Reading a Nanobody Interface on a GFA Family Protein

The surface our nanobody covers is a patch of strands and loops on a GFA family protein from Alphaproteobacteria, where prolines and other nonpolar residues sit among charged side chains. All structures and binding effects here come from computation, not measurement.

Target sequence, possibly a single domain: MAAKLTGGCLCGDIRYEVTGPPQRVFICHCTDCQQQSGSAFGMSLVVNEEDFHLTQGKPKTITSKSAAGRDKLGAFCPQCGTRIFHKTETRKGKVSLKPGTLDDTQVLKPDIHIWTVSKQPWVTIPEDMEAHEKSPE

Starting nanobody: QVQLVESGGGLVQAGGSLRLSCTASGRTSSISSMAWFRQAPGKEREFLATVNWRSDAIYYMDSVKGRFTISRDKGKNTVYLQMDSLKPEDTAVYYCTANAWGEYDENYWGQGTQVTVSS

Folding the sequences together gives this model.
Amino acid sequence: MAAKLTGGCLCGDIRYEVTGPPQRVFICHCTDCQQQSGSAFGMSLVVNEEDFHLTQGKPKTITSKSAAGRDKLGAFCPQCGTRIFHKTETRKGKVSLKPGTLDDTQVLKPDIHIWTVSKQPWVTIPEDMEAHEKSPE
Amino acid sequence: QVQLVESGGGLVQAGGSLRLSCTASGRTSSISSMAWFRQAPGKEREFLATVNWRSDAIYYMDSVKGRFTISRDKGKNTVYLQMDSLKPEDTAVYYCTANAWGEYDENYWGQGTQVTVSS
Repeated sequence: MAAKLTGGCLCGDIRYEVTGPPQRVFICHCTDCQQQSGSAFGMSLVVNEEDFHLTQGKPKTITSKSAAGRDKLGAFCPQCGTRIFHKTETRKGKVSLKPGTLDDTQVLKPDIHIWTVSKQPWVTIPEDMEAHEKSPE
Repeated sequence: QVQLVESGGGLVQAGGSLRLSCTASGRTSSISSMAWFRQAPGKEREFLATVNWRSDAIYYMDSVKGRFTISRDKGKNTVYLQMDSLKPEDTAVYYCTANAWGEYDENYWGQGTQVTVSS
């Protein structure tokens, strides 16, 4: 069975596809990402913006500040609330997808943990995994 | 900077196999992923396969899954594309690409290697 880089929101109103290589897979442990995800951490898959295509629907956007203090544009489904992607000032031409929205999520592995200074104590980071107490910038 | 050099292209009969190589040099410690694209005459570039350099996660586009295999040798900073069951439609220039981690993620491209599949 072929793995595809397609996905969408919970209710199906928003659909997307990715036509180029995934570049980085982040886990962010900052408290903002914990709040936004409603989970122990946030996760993002970075792709080139030119490779990301909405195929159905139009997400709603909101602007906030990242843990590093930079502007962050977040996009979510206005019907069901599923967060789809975000963009930041520091990653021009890139889109950070929420990889839980992929149709096939089992093929992605994180390659970096950031903001581990606020990591929940019961979360284990593999010893050889790249990890930073804050942003790697 | 990262420099990429592809090799292994050539002429092959339909049904045959080729193995492409791409060796990275320069600031290779910053590489986060490497990928293969191709471009047939008169067509847009087509993404084929990628490997995440840190997690080893691999993705294939449907057009090549089952026939092409991406692999790598970290010690040589080299990514490979094993192409089996080649068809005339696979005739194209094949490009190696790399994404390198930095303040802005950088995308690098090789010069390409020609693959020609005769019927």

Numbering is sequential along each chain, not by an antibody scheme. Changes are always in the binder, whose recognition loops are CDR1, CDR2 and CDR3. Each mutant is built on and compared with the working design, the best so far.

Problem: Should Ser55Gly + Ala57Phe bind worse than the starting design?

Solution: Yes, it is predicted to bind worse. In CDR2, Ser55 rests against target Lys109 and Asp111, while Ala57 has no steady partner. The mutant cannot be placed reliably, so we can only infer that glycine loosens the loop or phenylalanine crowds it.

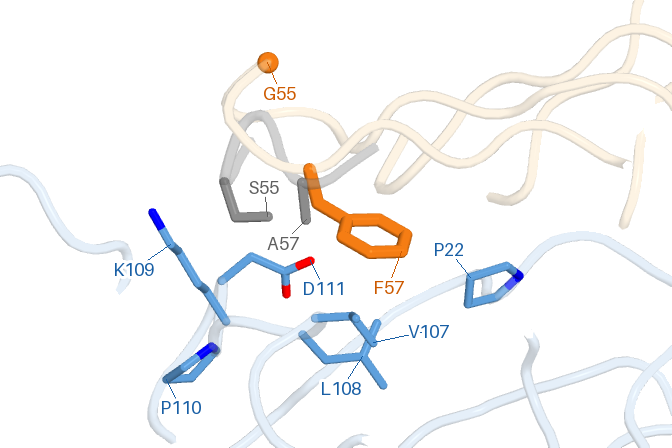
Ser55Gly + Ala57Phe near target Lys109, Pro110 and Asp111, with old side chains gray, new ones orange and target residues blue. Here and below, any dashes link polar atoms that lie close in one sampled model; some don't hold up in repeat predictions, and the text doesn't count them.

Problem: True or false: Ala35Leu + Tyr59Phe would cost some binding.

Solution: True, a loss is predicted. Ala35 in CDR1 touches target Pro21. Tyr59 in CDR2 lies against target Leu5, Pro22 and Val107, hydrogen bonding to the Val107 backbone. The mutant's position is uncertain; either added bulk or the missing hydroxyl could be responsible.

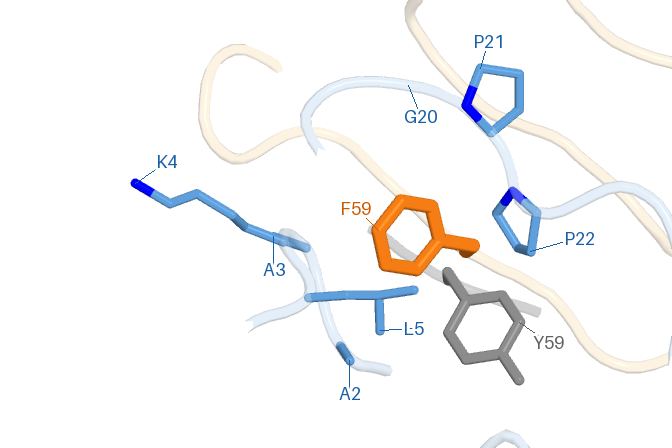
Tyr59Phe near target Lys4, Leu5 and Pro22.

Problem: Will Ser32Asn + Tyr104Asp engage the target more strongly?

Solution: No, less strongly, by prediction. Ser32 in CDR1 hydrogen bonds to the backbone of target Gln23 and touches Arg24, while Tyr104 in CDR3 leans on target Thr90. No dependable arrangement emerges to separate the two changes.

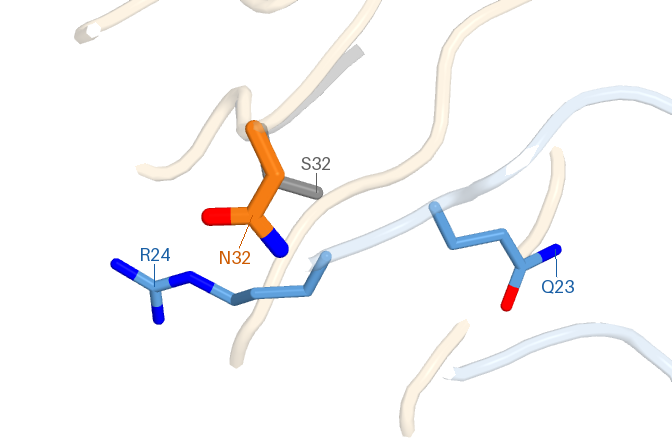
Ser32Asn near target Gln23 and Arg24.

Problem: Should Ser55Asn + Tyr59Phe bind worse than the working design?

Solution: No, it is expected to bind better, and we keep both changes. Asn55 retains serine's contacts and adds hydrogen bonds to the backbone of target Lys109 and Pro110, which plausibly anchor CDR2. Phe59 gives up its hydrogen bond and its contact with target Pro22 but stays against Leu5 and Val107. Phenylalanine can evidently be tolerated, which casts suspicion on Ala35Leu in the earlier pairing.

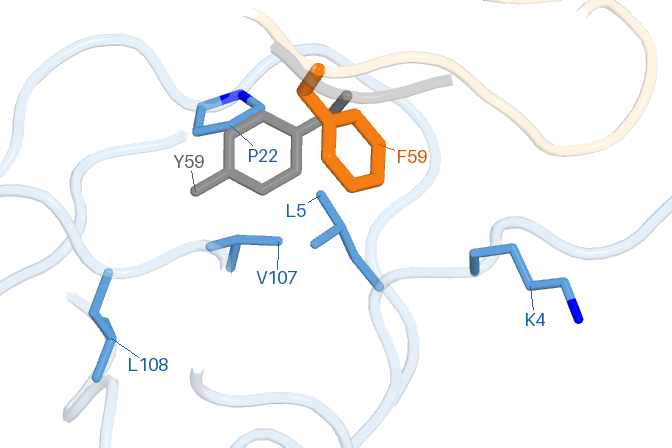
Tyr59Phe near target Leu5, Pro22 and Val107.

Problem: True or false: Ala35Gly + Asn107Arg would cost some binding.

Solution: True, and the predicted loss is large. Glycine removes the methyl group touching target Pro21. Arginine replaces a CDR3 amide that hydrogen bonds to target Gln23 and Asn48, and brings positive charge near target Lys94. Repulsion is plausible, although the modelled complex is too uncertain to show it.

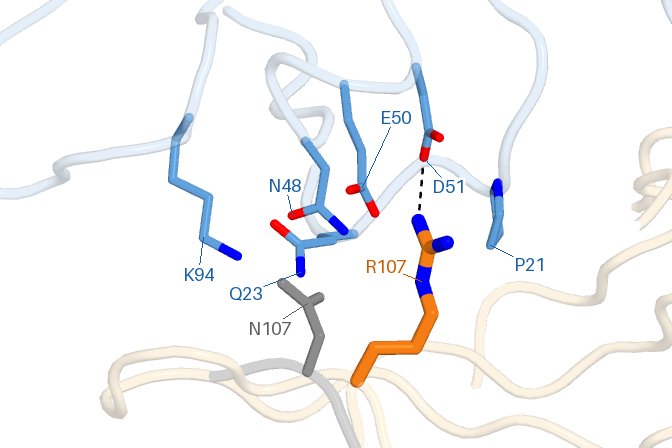
Asn107Arg near target Gln23, Asn48 and Lys94.

Problem: Will Ala35Met + Phe59Leu engage the target more strongly?

Solution: No, predicted binding is far weaker, with no settled placement. Methionine may be too long for alanine's spot against target Pro21, and leucine may cover target Leu5 and Val107 less well than a flat ring.

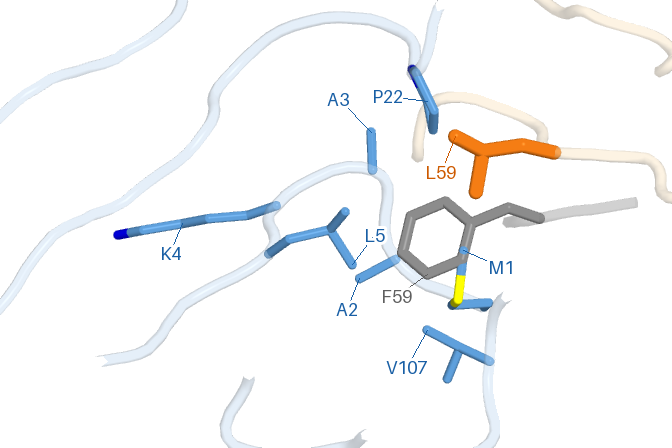
Phe59Leu near target Leu5, Pro22 and Val107.

Problem: Should Asn55Ser + Trp101Phe bind worse than the working design?

Solution: Yes, it is computed to be worse. Ser55 still hydrogen bonds to target Lys109 but loses Pro110 and Asp111. In CDR3, Trp101 spans target Arg24, Val46 and Arg91, whereas the smaller phenylalanine reaches only Arg24. Both losses probably contribute.

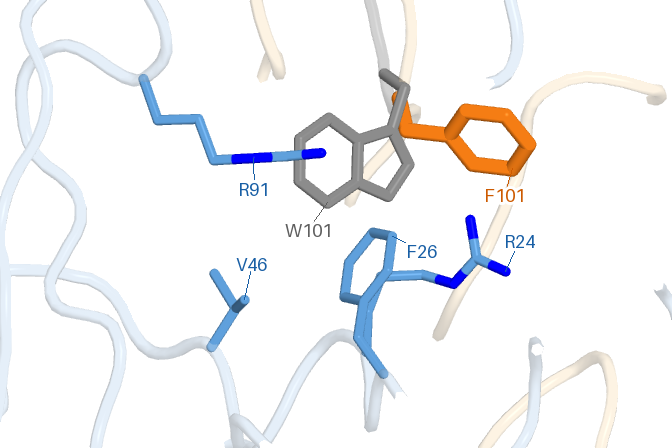
Trp101Phe near target Arg24, Val46 and Arg91.

Problem: True or false: Thr50Leu + Trp101Asp would cost some binding.

Solution: True, a large loss is predicted, and the mutant finds no clear seat. Leucine may crowd target Pro21, which Thr50 touches from CDR2. Aspartate might seem suited to target Arg24 and Arg91, but it discards the broad ring that lies against them.

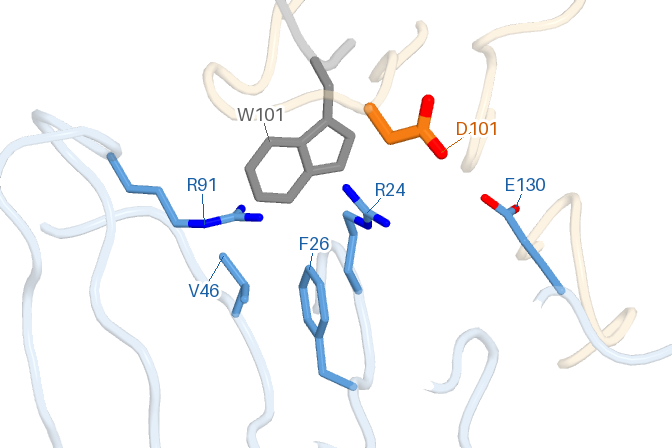
Trp101Asp near target Arg24, Val46 and Arg91.

Problem: Will Asn52Phe + Asn107Asp engage the target more strongly?

Solution: Yes, far more strongly in the prediction, so both changes carry forward. In CDR2, position 52 trades a hydrogen bond to target Asp111 for packing along target Pro22, Gln23, Arg24, Val25 and Leu108. Asp107 preserves the hydrogen bonds to target Gln23 and Asn48 and adds a salt bridge, a pairing of opposite charges, with Lys94. Either could explain the gain.

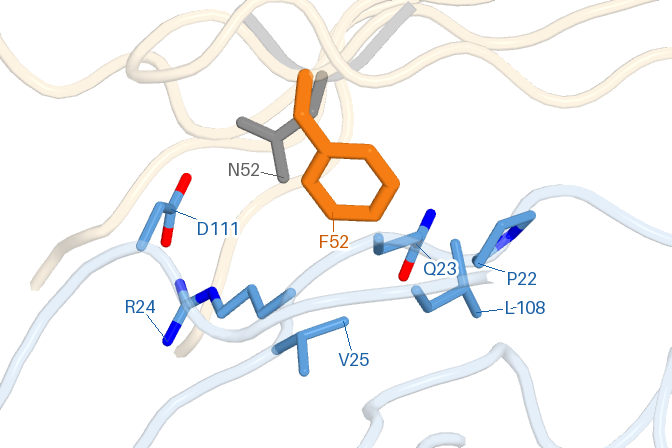
Asn52Phe near target Pro22, Gln23, Arg24, Val25 and Asp111.

Problem: Should Ala100Val + Gly102Thr bind worse than the working design?

Solution: No, it is modelled to bind better, and becomes the working design. In CDR3, Val100 loses alanine's backbone hydrogen bond to target Arg24 and has no steady partner. Thr102 meets target Glu137, where glycine only grazed Arg24. Binder Arg54 gains a salt bridge with target Asp111, while binder Asp105 loses one with target Arg91. These mixed contacts explain little; the branched side chains may steady the loop.

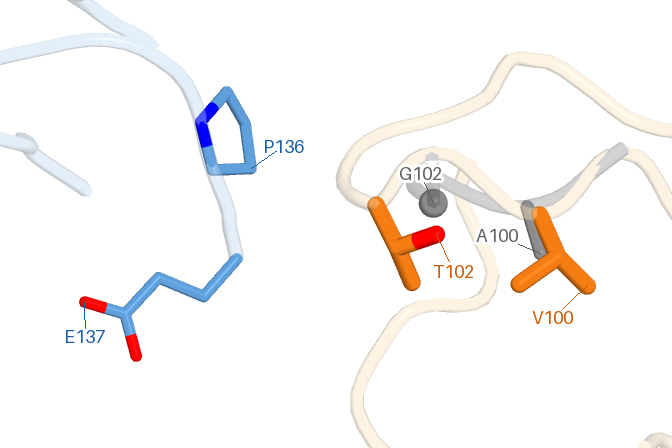
Ala100Val + Gly102Thr with target Pro136 and Glu137.

Problem: True or false: Ser32Gln + Phe59Glu would cost some binding.

Solution: True, predicted binding falls sharply, and the placement is unreliable. Glutamine may be too long where Ser32 meets target Arg24. Phe59 now lies against target Lys4, Leu5 and Pro22, a largely nonpolar contact that probably suits glutamate poorly despite the lysine.

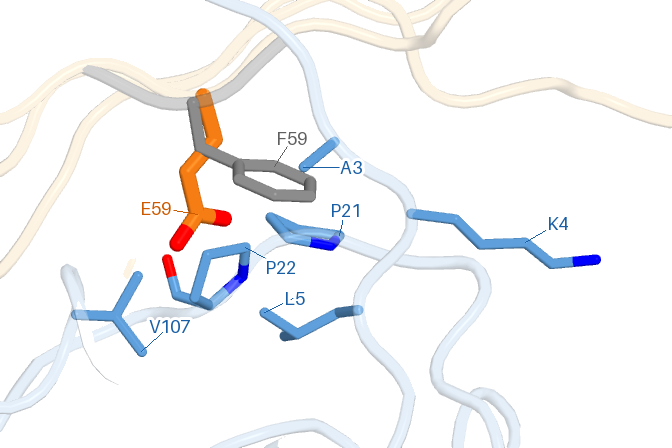
Phe59Glu, laid onto the working design's pose, near target Lys4, Leu5 and Pro22.

Problem: Will Phe59Leu + Asp107Ser engage the target more strongly?

Solution: No, it is expected to bind far less strongly. Leu59 keeps target Pro22 but loses Lys4 and Leu5. Ser107 offers a hydrogen bond to target Lys94 in place of the salt bridge, and no longer reaches Gln23 or Asn48. Both replacements seem too small to do their predecessors' work.

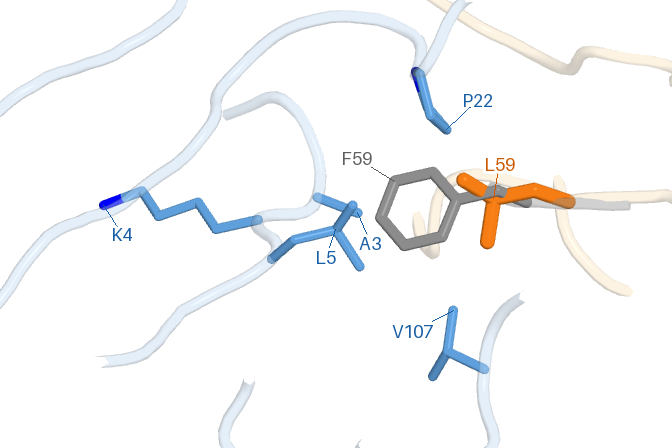
Phe59Leu near target Lys4, Leu5 and Pro22.

Problem: Should Thr102Arg + Asp107Ala bind worse than the working design?

Solution: Yes, far worse by prediction. Arginine could in principle pair with target Glu137, which Thr102 touches, but no trustworthy complex shows this. Alanine cannot make aspartate's polar bonds to target Gln23, Asn48 and Lys94, a likely liability.

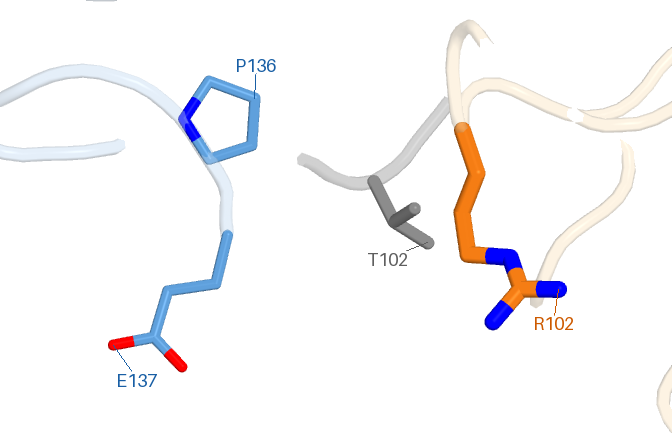
Thr102Arg near target Pro136 and Glu137.

Problem: True or false: Phe52Asn + Glu103Asp would cost some binding.

Solution: False; predicted binding is about the same, and the working design stands. Asn52 gives up the packing along target Pro22 to Val25 and recovers its hydrogen bond to Asp111. In CDR3, Asp103 touches target Glu137, which glutamate only brushed. This suggests that Asp107 supplied much of the earlier gain, although neither comparison isolates it.

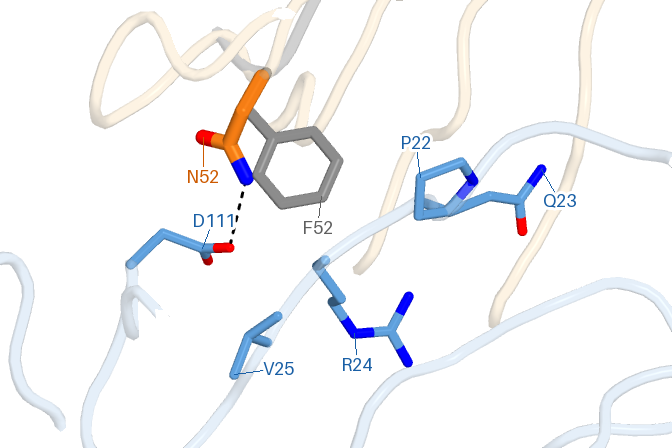
Phe52Asn near target Pro22, Arg24, Val25 and Asp111.

Problem: Will Asn99Ser + Glu103Ser engage the target more strongly?

Solution: No, the prediction is weaker binding. In CDR3, Ser99 keeps asparagine's hydrogen bond to target Arg24 but drops the one to Gln23, probably for lack of reach. Position 103 stays peripheral. Salt bridges from binder Arg54 to target Asp111 and from binder Asp105 to target Lys94 also disappear.

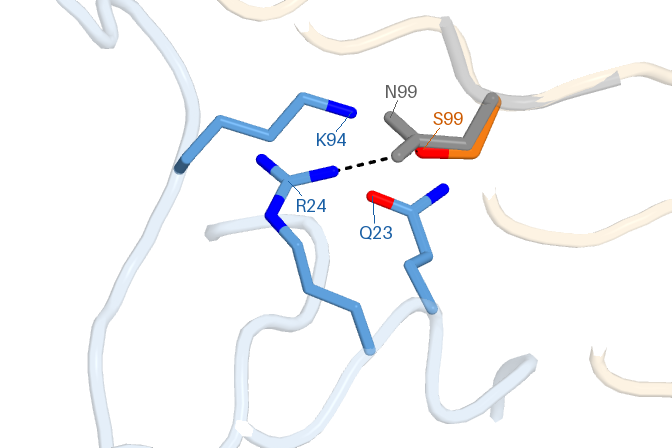
Asn99Ser near target Gln23, Arg24 and Lys94.

Problem: Should Trp101Tyr + Asp105Gln bind worse than the working design?

Solution: Yes, it is predicted to be far worse. Trp101 now covers target Arg24, Phe26, Ile112, Ile114 and Pro136, and tyrosine misses Ile114. Neutral Gln105 in CDR3 still touches target Lys94 but forfeits aspartate's salt bridges with Arg24 and Lys94. Lost charge and a smaller ring may both matter.

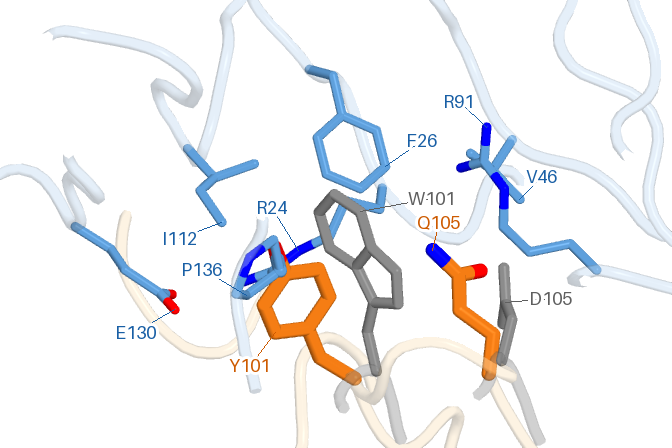
Trp101Tyr + Asp105Gln near target Arg24, Phe26, Arg91 and Ile112.

The best design overall carries Asn52Phe + Ser55Asn + Tyr59Phe + Ala100Val + Gly102Thr + Asn107Asp. Its interface is modelled with confidence, and it is predicted to bind far better than the start.

Final nanobody: QVQLVESGGGLVQAGGSLRLSCTASGRTSSISSMAWFRQAPGKEREFLATVFWRNDAIFYMDSVKGRFTISRDKGKNTVYLQMDSLKPEDTAVYYCTANVWTEYDEDYWGQGTQVTVSS

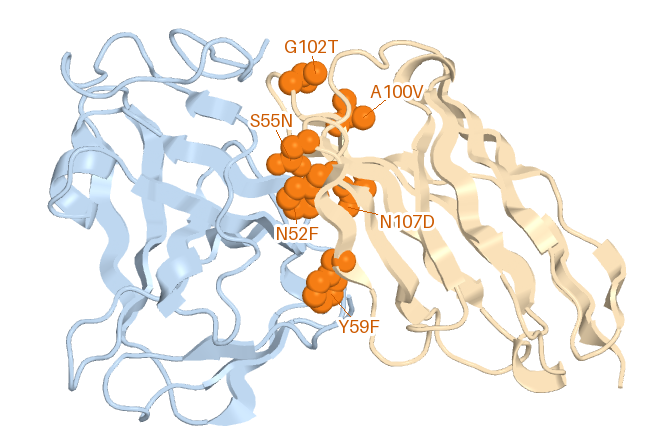
The whole final complex, with the target pale blue, the binder pale orange and side chains that differ from the start as orange spheres.

What, then, does this target want? Because changes come in pairs, single preferences remain inferences. The predictions favor a binder that wraps the target stretch from Pro21 to Arg24, with small Ala35 and Thr50 joining framework Phe37 and Phe47 against its prolines. They favor an aromatic ring at binder position 59 beside target Leu5, and tryptophan at 101 across target Arg24 and its nonpolar neighbors.

On the polar side, they favor Asp107 for target Gln23, Asn48 and Lys94, Asp105 for target Arg24 and Lys94, and Asn99 for target Gln23 and Arg24. Binder Arg54, never varied, pairs with target Asp111 and Glu130. Asn55, Val100 and Thr102 accompany predicted gains, while position 52 appears to accept phenylalanine or asparagine.

The predictions argue against enlarging binder positions 32, 35 or 50, stripping 35 to glycine, shrinking or charging the rings at 59 and 101, and removing the negative charges that face target Lys94.